The target is a winged helix-turn-helix transcriptional regulator from the archaeal order Methanomassiliicoccales, and the sequence used here may cover just one of its domains.

Target sequence: MQVETAVHTALKTMRGVERDQIARFLIDPVVLFILAATSRRCLTVSEMAPVVNLPAATCYKLIYQMDKMGLVAYCGNGRNGGRGKAAAYTSVLKEMHLEMRNTIIVLRVTWKNGTNEEFRKDLVPPSADKCPFEVVSLLTAEADSAFSD

The binder is a 94-residue miniprotein with this starting sequence: MDRREALELARRYIELGARLRADNVTFRITVNEDGIVFEFMYEDEDGNEGILEVVRFPPDGGFSIEGYDDLTPEEIIEIVEEAVAEFERRARRR

Structure prediction before any mutation:
Amino acid sequence: MQVETAVHTALKTMRGVERDQIARFLIDPVVLFILAATSRRCLTVSEMAPVVNLPAATCYKLIYQMDKMGLVAYCGNGRNGGRGKAAAYTSVLKEMHLEMRNTIIVLRVTWKNGTNEEFRKDLVPPSADKCPFEVVSLLTAEADSAFSD
Amino acid sequence: MDRREALELARRYIELGARLRADNVTFRITVNEDGIVFEFMYEDEDGNEGILEVVRFPPDGGFSIEGYDDLTPEEIIEIVEEAVAEFERRARRR
């Protein structure tokens, strides 16, 4: 499959995903590290796990969810530590700018098909029962403890 | 500085950025094919803009810091938190 076609297919899937879900992923540093590392390259989990310094099993779980959401695109097969071939992925994100000032988040995204998106959210909850940093699927025990500081 | 520290630093900075409540401090993230850049910026009483911290995370891992050499992530976070607290104290005295 051509990489350009795979990215455009993933972006069609992503258009169907809840926008708050997309935004929550884009503020997760592990997601951002994966998107940056795969921006110019098609990488397997074995290749990206050391870059983001996470166990391979954790990276597989995250890539599975990012692929379902269309944030990464399957772009071929690559190395699997010398044991045949493994699925490789590339980012659909071209560029992102996020700004947090006081309680306002503004996130501006350019996707690789040239389209743009803006997300705006006020972090001041009317109550304490909503957290803007609830992170989806990084949620191994290690990842959750990093946010409890 | 190794890759282990890069992710922990990024988590700490995003958490700090999300809990800032001073209207003169801005946390920015830029992501592109050249990597990730984190910035903490502030505006002083005279309207001048300054950089508190810039951290760069290249796409192949690791990080580099501008502004405060030889500081640990904990020390950087303490400096940013002190700047925010100072601003909040001044805002209350208005």
């Amino acid at each position: 499959m051509q990489v350009e076609t795979a990215v455009h297919t993933a972006l069609k899937t992503m258009r169907g995903v809840e926008r708050d879900q997309i935004a929550r992923f884009l503020i997760d540093p592990v997601v951002l590290f994966i998107l940056a590392a795969t921006s110019r390259r098609c990488l397997t989990v074995s290749e990206m796990a050391p870059v983001v310094n996470l166990p391979a099993a954790t990276c597989y779980k995250l890539i599975y969810q990012m692929d379902k959401m269309g944030l990464v695109a399957y772009c071929g097969n690559g190395r699997n530590g010398g044991r045949g071939k493994a699925a490789a992925y590339t980012s659909v994100l071209k560029e992102m700018h996020l700004e947090m000032r006081n309680t306002i988040i503004v996130l501006r995204v350019t996707w690789k098909n040239g389209t743009n998106e803006e997300f705006r959210k006020d972090l001041v909850p009317p109550s304490a029962d909503k957290c803007p940093f609830e992170v989806v699927s990084l949620l191994t025990a290690e990842a959750d403890s990093a946010f409890s500081d | 500085m190794d890759r282990r520290e890069a992710l922990e630093l990024a988590r700490r900075y995003i958490e700090l950025g999300a809990r800032l409540r001073a209207d003169n401090v801005t946390f920015r993230i830029t992501v592109n094919e050249d990597g990730i850049v984190f910035e903490f910026m502030y505006e002083d009483e005279d309207g001048n803009e300054g950089i508190l911290e810039v951290v760069r995370f290249p796409p192949d891992g690791g990080f580099s810091i501008e502004g405060y050499d030889d500081l640990t992530p904990e020390e950087i976070i303490e400096i940013v938190e002190e700047a925010v607290a100072e601003f909040e104290r001044r805002a209350r005295r208005r």

The site has two adjoining parts: a largely hydrophobic helical surface bearing the target's Pro29, Leu32, Phe33 and Ala36, and a strand running from Lys94 to Arg101. The binder lays its first helix against the former and pairs its first strand with the latter. All structures and outcomes described here come from computation, and none was measured in a laboratory.

The starting design serves as the running best, and the first mutant carries p.Phe27Val. The binder's Phe27, in the first strand, packs against the target's Met100 and pairs with its backbone. The calculation disfavors this mutant. Valine keeps both interactions, but the binder's Leu7 loses the target's Pro29 and Val30, and its Ala10 loses Phe33. The large ring may help hold the first helix in position.

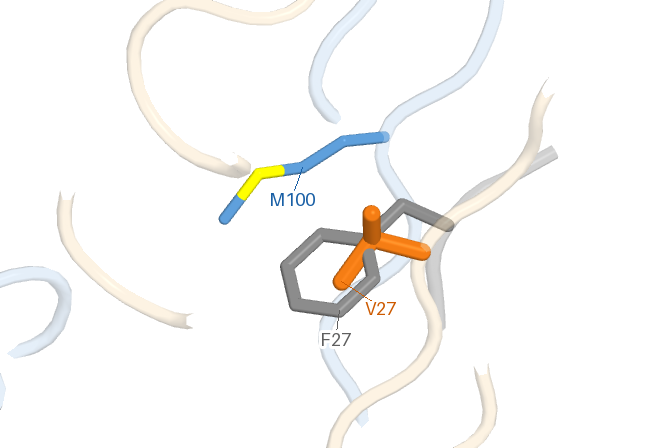
The p.Phe27Val mutation beside the target's Met100, with the old side chain gray, the new one orange and target residues blue. Each close-up shows one of several predicted models, with close polar atoms joined by dashes; a bond that most other predictions lack is treated as absent in the text.

The next mutant combines p.Val31Leu, p.Ile36Val and p.Ala83Ile. Val31, in the first strand, touches the target's Leu32, Leu93 and Met96. Ile36, in the second strand, touches Leu32, Phe33 and Ala36, while Ala83, in the second helix, has no stable target contact. The combination ranks higher and becomes the running best. Leu31 retains Leu32, Leu93 and the backbone bond to Met96, Val36 keeps only Leu32, and Ile83 stays off the interface. Enlarging one side chain while trimming a neighbor may improve the fit around the target's Leu32, but no single mutation can be credited.

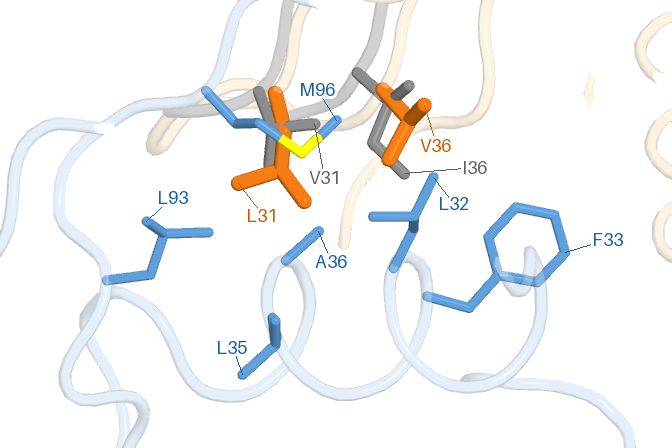
The p.Val31Leu and p.Ile36Val mutations among the target's Leu32, Phe33, Ala36, Leu93 and Met96.

In p.Val25Ala, the binder's first strand loses a valine that only grazes the target's Met100 and Arg101. Predicted affinity is lower. Alanine is just as marginal a contact, but the binder's Ile29 leaves the target's Leu32, and its Glu43 loses a salt bridge to Arg101. Valine suits strands better than alanine does, so the effect may arise within the binder's fold.

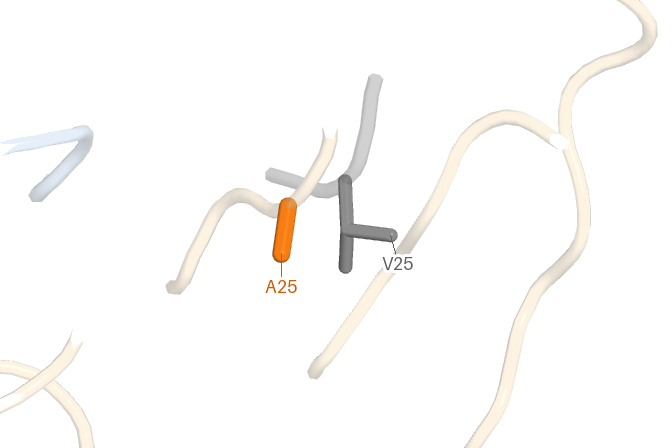
The p.Val25Ala mutation, with no target residue near enough to draw.

The mutation p.Ile29Thr falls in the middle of the same strand, where isoleucine packs against the target's Leu32, Met96 and Leu98. The mutant ranks far worse. Threonine preserves backbone pairing with Leu98 and still touches both strand residues, but no longer reaches Leu32. A shorter side chain with a hydroxyl probably fills this hydrophobic space poorly.

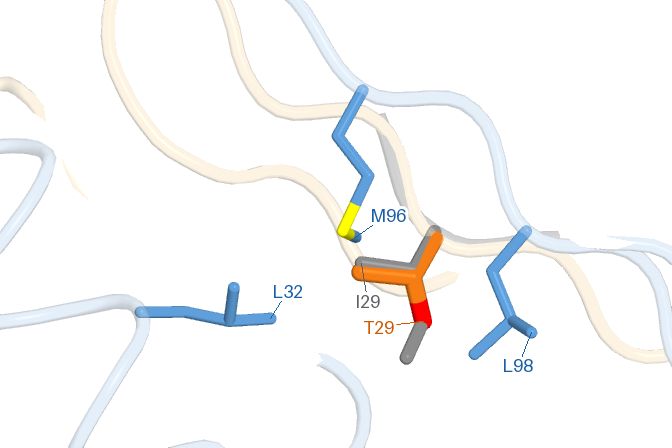
The p.Ile29Thr mutation with the target's Leu32, Met96 and Leu98.

Another mutant joins p.Leu7Met, p.Phe27Pro and p.Gly35Ile. Leu7, in the first helix, rests on the target's Pro29, Val30 and Leu54, Phe27 lies against Met100, and the loop residue Gly35 skims Ala36. The set is predicted to be severely damaging. No reliable bound arrangement emerges, so new contacts cannot be described. Proline in a strand and a bulky replacement for a loop glycine could each strain the backbone.

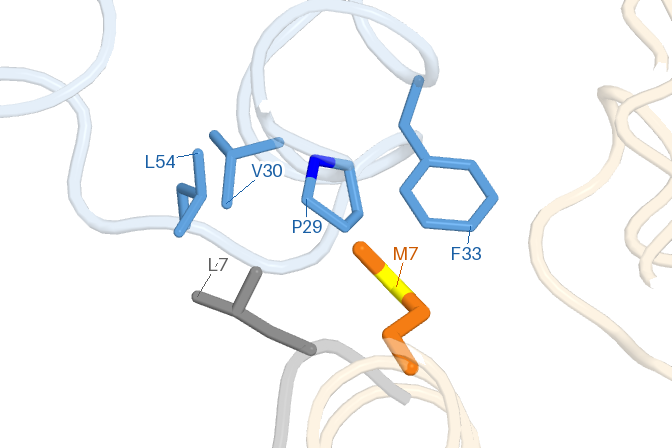
The p.Leu7Met mutation near the target's Pro29, Val30, Phe33 and Leu54.

Tested alone, p.Phe27Pro again replaces the ring that lies on the target's Met100. It ranks far lower than the running best, so this mutation suffices for a large loss. Packing and backbone bonding with Met100 persist in the model, although proline has no amide hydrogen to donate. As with valine here, the binder's Leu7 loses Pro29 and Val30. Both results suggest that the ring supports the helix, and proline probably also disturbs the strand.

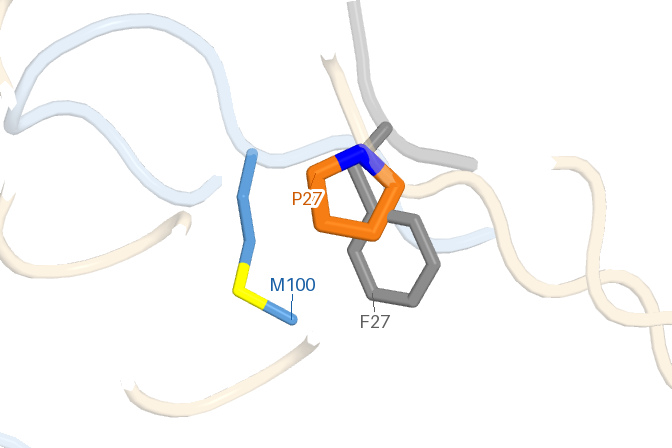
The p.Phe27Pro mutation next to the target's Met100.

With p.Val25Asn, a polar amide replaces the binder valine on the fringe of the target's Met100 and Arg101. The calculation strongly disfavors it. Asparagine hardly touches them either, while the binder's Asp23 loses its backbone hydrogen bond to Arg101. Like the alanine result, this points to a need for a hydrophobic, strand-forming residue, though direct contacts explain neither outcome.

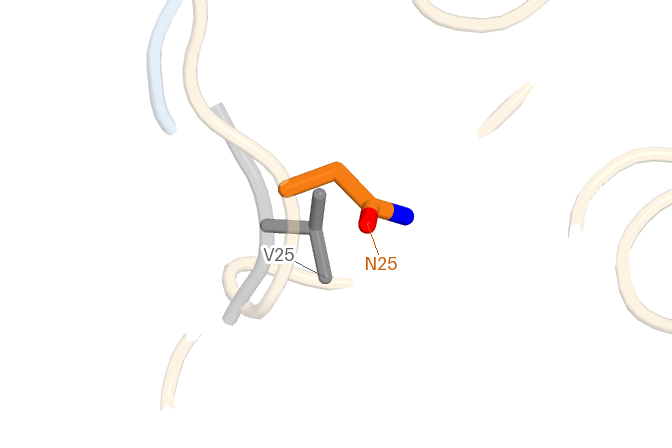
The p.Val25Asn mutation, with the old binder laid onto the new pose and no target residue near enough to draw.

The mutation p.Ile29Phe puts an aromatic ring where the binder's isoleucine meets the target's Leu32, Met96 and Leu98. Predicted affinity is much lower. Phenylalanine touches the same residues, but the binder's Leu7 and Ala10 both lose Pro29, as though the ring displaced the helix. Taken with threonine, this suggests that size and shape matter here along with hydrophobicity.

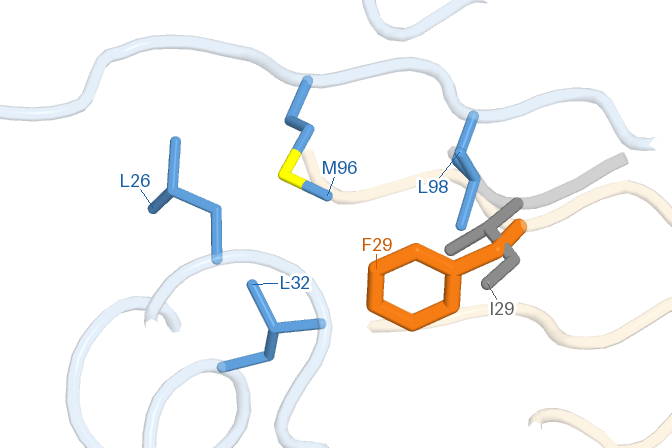
The p.Ile29Phe mutation with the target's Leu26, Leu32, Met96 and Leu98.

The next combination is p.Arg3Ala, p.Ala18Phe and p.Phe57Gly. In the first helix, Arg3 touches the target's Asn53, and Ala18 brushes Met100, Leu123 and Pro132. Phe57, in the third strand, packs on Phe33. This mutant ranks worse. Ala3 touches Val52 and Asn53, and Phe18 reaches Ile27, Met100, Ile105, Cys131 and Phe133, but Gly57 all but abandons Phe33. The lost aromatic pairing may outweigh the added packing, although the mutations are not separated.

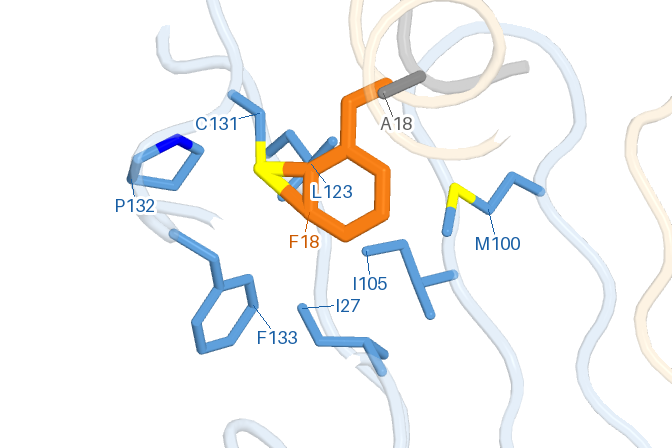
The p.Ala18Phe mutation amid the target's Ile27, Met100, Ile105, Leu123, Cys131, Pro132 and Phe133.

On its own, p.Phe57Glu exchanges the binder ring that packs on the target's Phe33 for a carboxylate. The predicted damage is large. Glutamate forms no lasting target contact. Charge is poorly suited to this nonpolar patch, and the result supports the inference that the ring was missed in the glycine mutant too.

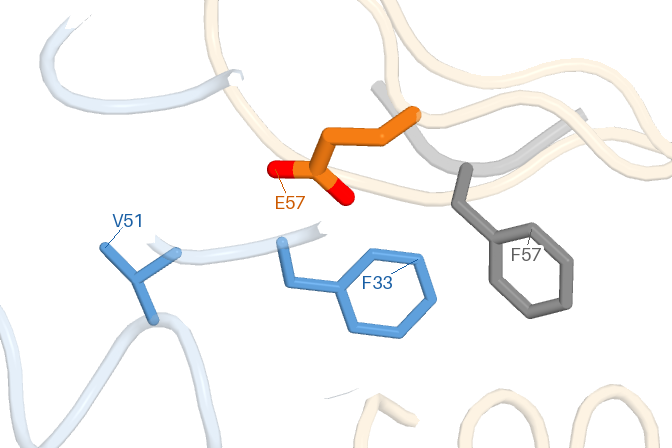
The p.Phe57Glu mutation near the target's Phe33 and Val51.

A further mutant carries p.Glu8Arg, p.Phe27Val and p.Val36Ile. Glu8, in the first helix, has no stable target contact, Phe27 packs on the target's Met100, and Val36 on Leu32. It ranks much lower. Arg8 stays off the interface, Val27 keeps Met100, and the restored Ile36 regains Phe33 and Ala36, while the binder's Ile29 loses Leu32. Val27 was already disfavored in the starting design, and Ile36 may crowd Leu31, but their shares are unknown.

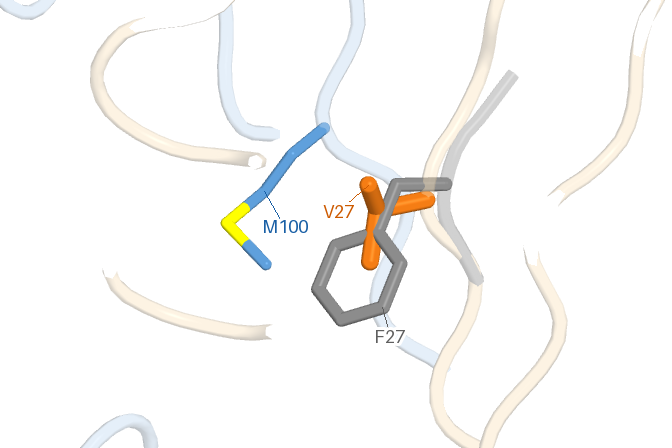
The p.Phe27Val mutation of this combination, beside the target's Met100.

The mutation p.Thr26Ser removes a methyl group from a first-strand residue that packs on the target's Glu99. The calculation disfavors the change. Serine touches Arg101 instead. Threonine's branched side chain probably serves better both to cover Glu99 and to keep the strand extended.

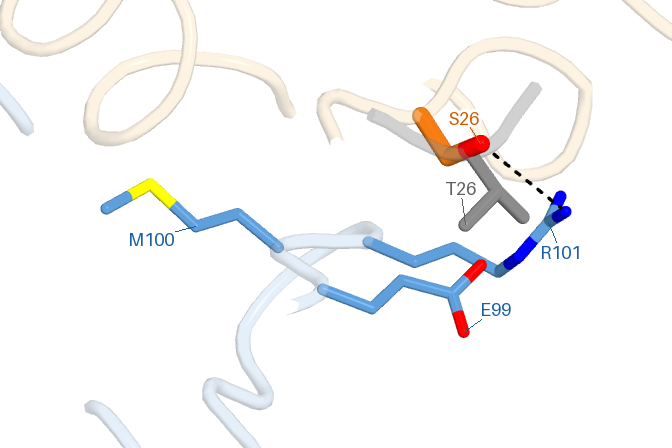
The p.Thr26Ser mutation along the target's Glu99, Met100 and Arg101.

Near the start of the binder's first helix, p.Arg3Phe replaces the arginine that touches the target's Asn53. It is predicted to be advantageous, and this mutant becomes the running best. Phe3 packs against the target's Phe33 and Val52. Elsewhere, the binder's Leu31 gains Ala36, and its Phe38 gains Pro29 and Leu32. A ring likely covers this hydrophobic edge better than a flexible, charged side chain does.

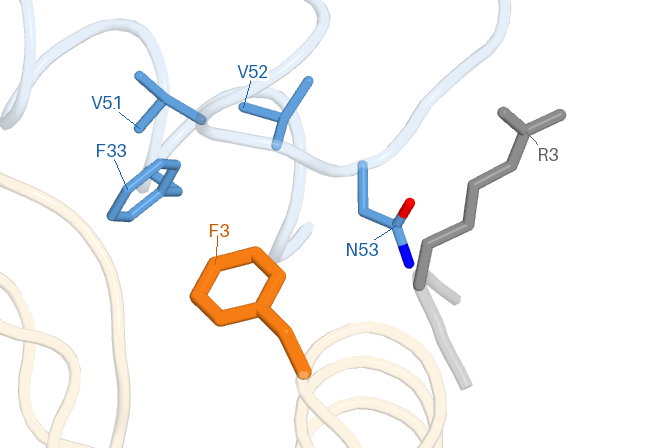
The p.Arg3Phe mutation with the target's Phe33, Val51, Val52 and Asn53, the old binder laid onto the new pose.

Farther along that helix, p.Gly17Ile adds a side chain where glycine scarcely touches the target's Met100. The mutant ranks far worse. Isoleucine does pack on Met100, but the binder's Asp23 loses a hydrogen bond to Asn102. There may be too little room for a branched residue, in which case the new contact comes with strain.

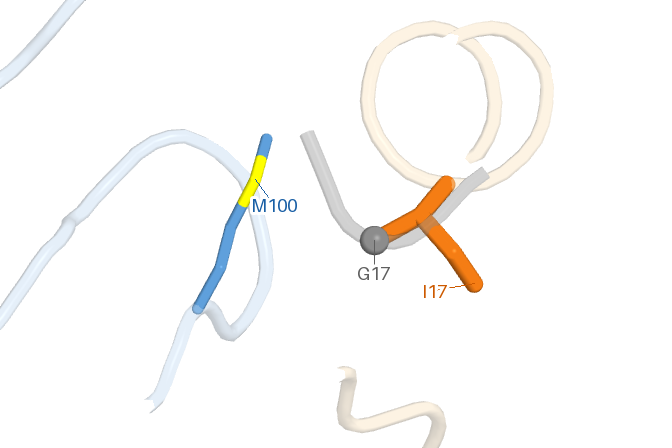
The p.Gly17Ile mutation beside the target's Met100.

The mutations p.Arg11Glu, p.Glu53Leu and p.Arg89Glu are introduced together. Arg11, in the first helix, forms a salt bridge with the target's Asp28 and packs on Pro29. Glu53, in the third strand, and Arg89, in the second helix, have no stable target contacts. Predicted affinity is far lower. Glu11 keeps Pro29 but loses the salt bridge, and the other two positions remain off the interface. Placing an acid near Asp28 is the likeliest cause, though effects on the binder's fold cannot be excluded.

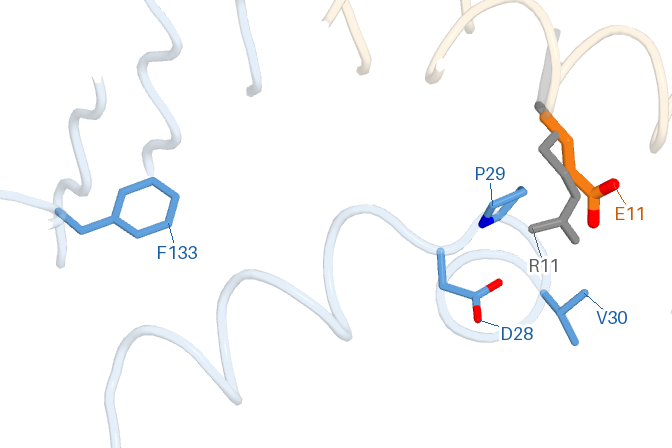
The p.Arg11Glu mutation near the target's Asp28, Pro29, Val30 and Phe133.

The best design overall carries p.Arg3Phe, p.Val31Leu, p.Ile36Val and p.Ala83Ile. It ranks far better than the starting design, and its interface is predicted with confidence.

Final sequence: MDFREALELARRYIELGARLRADNVTFRITLNEDGVVFEFMYEDEDGNEGILEVVRFPPDGGFSIEGYDDLTPEEIIEIVEEIVAEFERRARRR

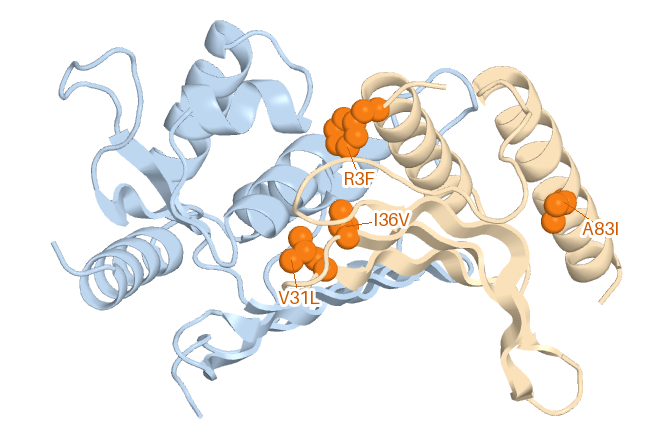
The final complex, with the target pale blue, the binder pale orange and the side chains that differ from the start as orange spheres.

For this target, the predictions favor a binder strand that pairs with the target's Met96, Leu98 and Met100 through Leu31, Ile29 and Phe27. Position 27 does best with its aromatic ring, position 29 with a branched aliphatic side chain, and positions 25 and 26 with the strand-forming valine and threonine. On the helical surface, the binder's Phe3 and Phe57 cover the target's Phe33, while Leu31 and Val36, favored as part of a combination, pack around Leu32. The best model also pairs the binder's Arg11, Arg28, Glu33 and Glu43 with the target's Asp28, Glu99, Arg40 and Arg101, respectively, although none of these charges was tested alone.

The predictions argue against proline or valine at binder position 27, a polar or oversized residue at 29, bulk at 17, loss of the ring at 57 and, less certainly, an acid at 11. Added contacts alone are a poor guide, since several mutants gain hydrophobic packing and still rank lower.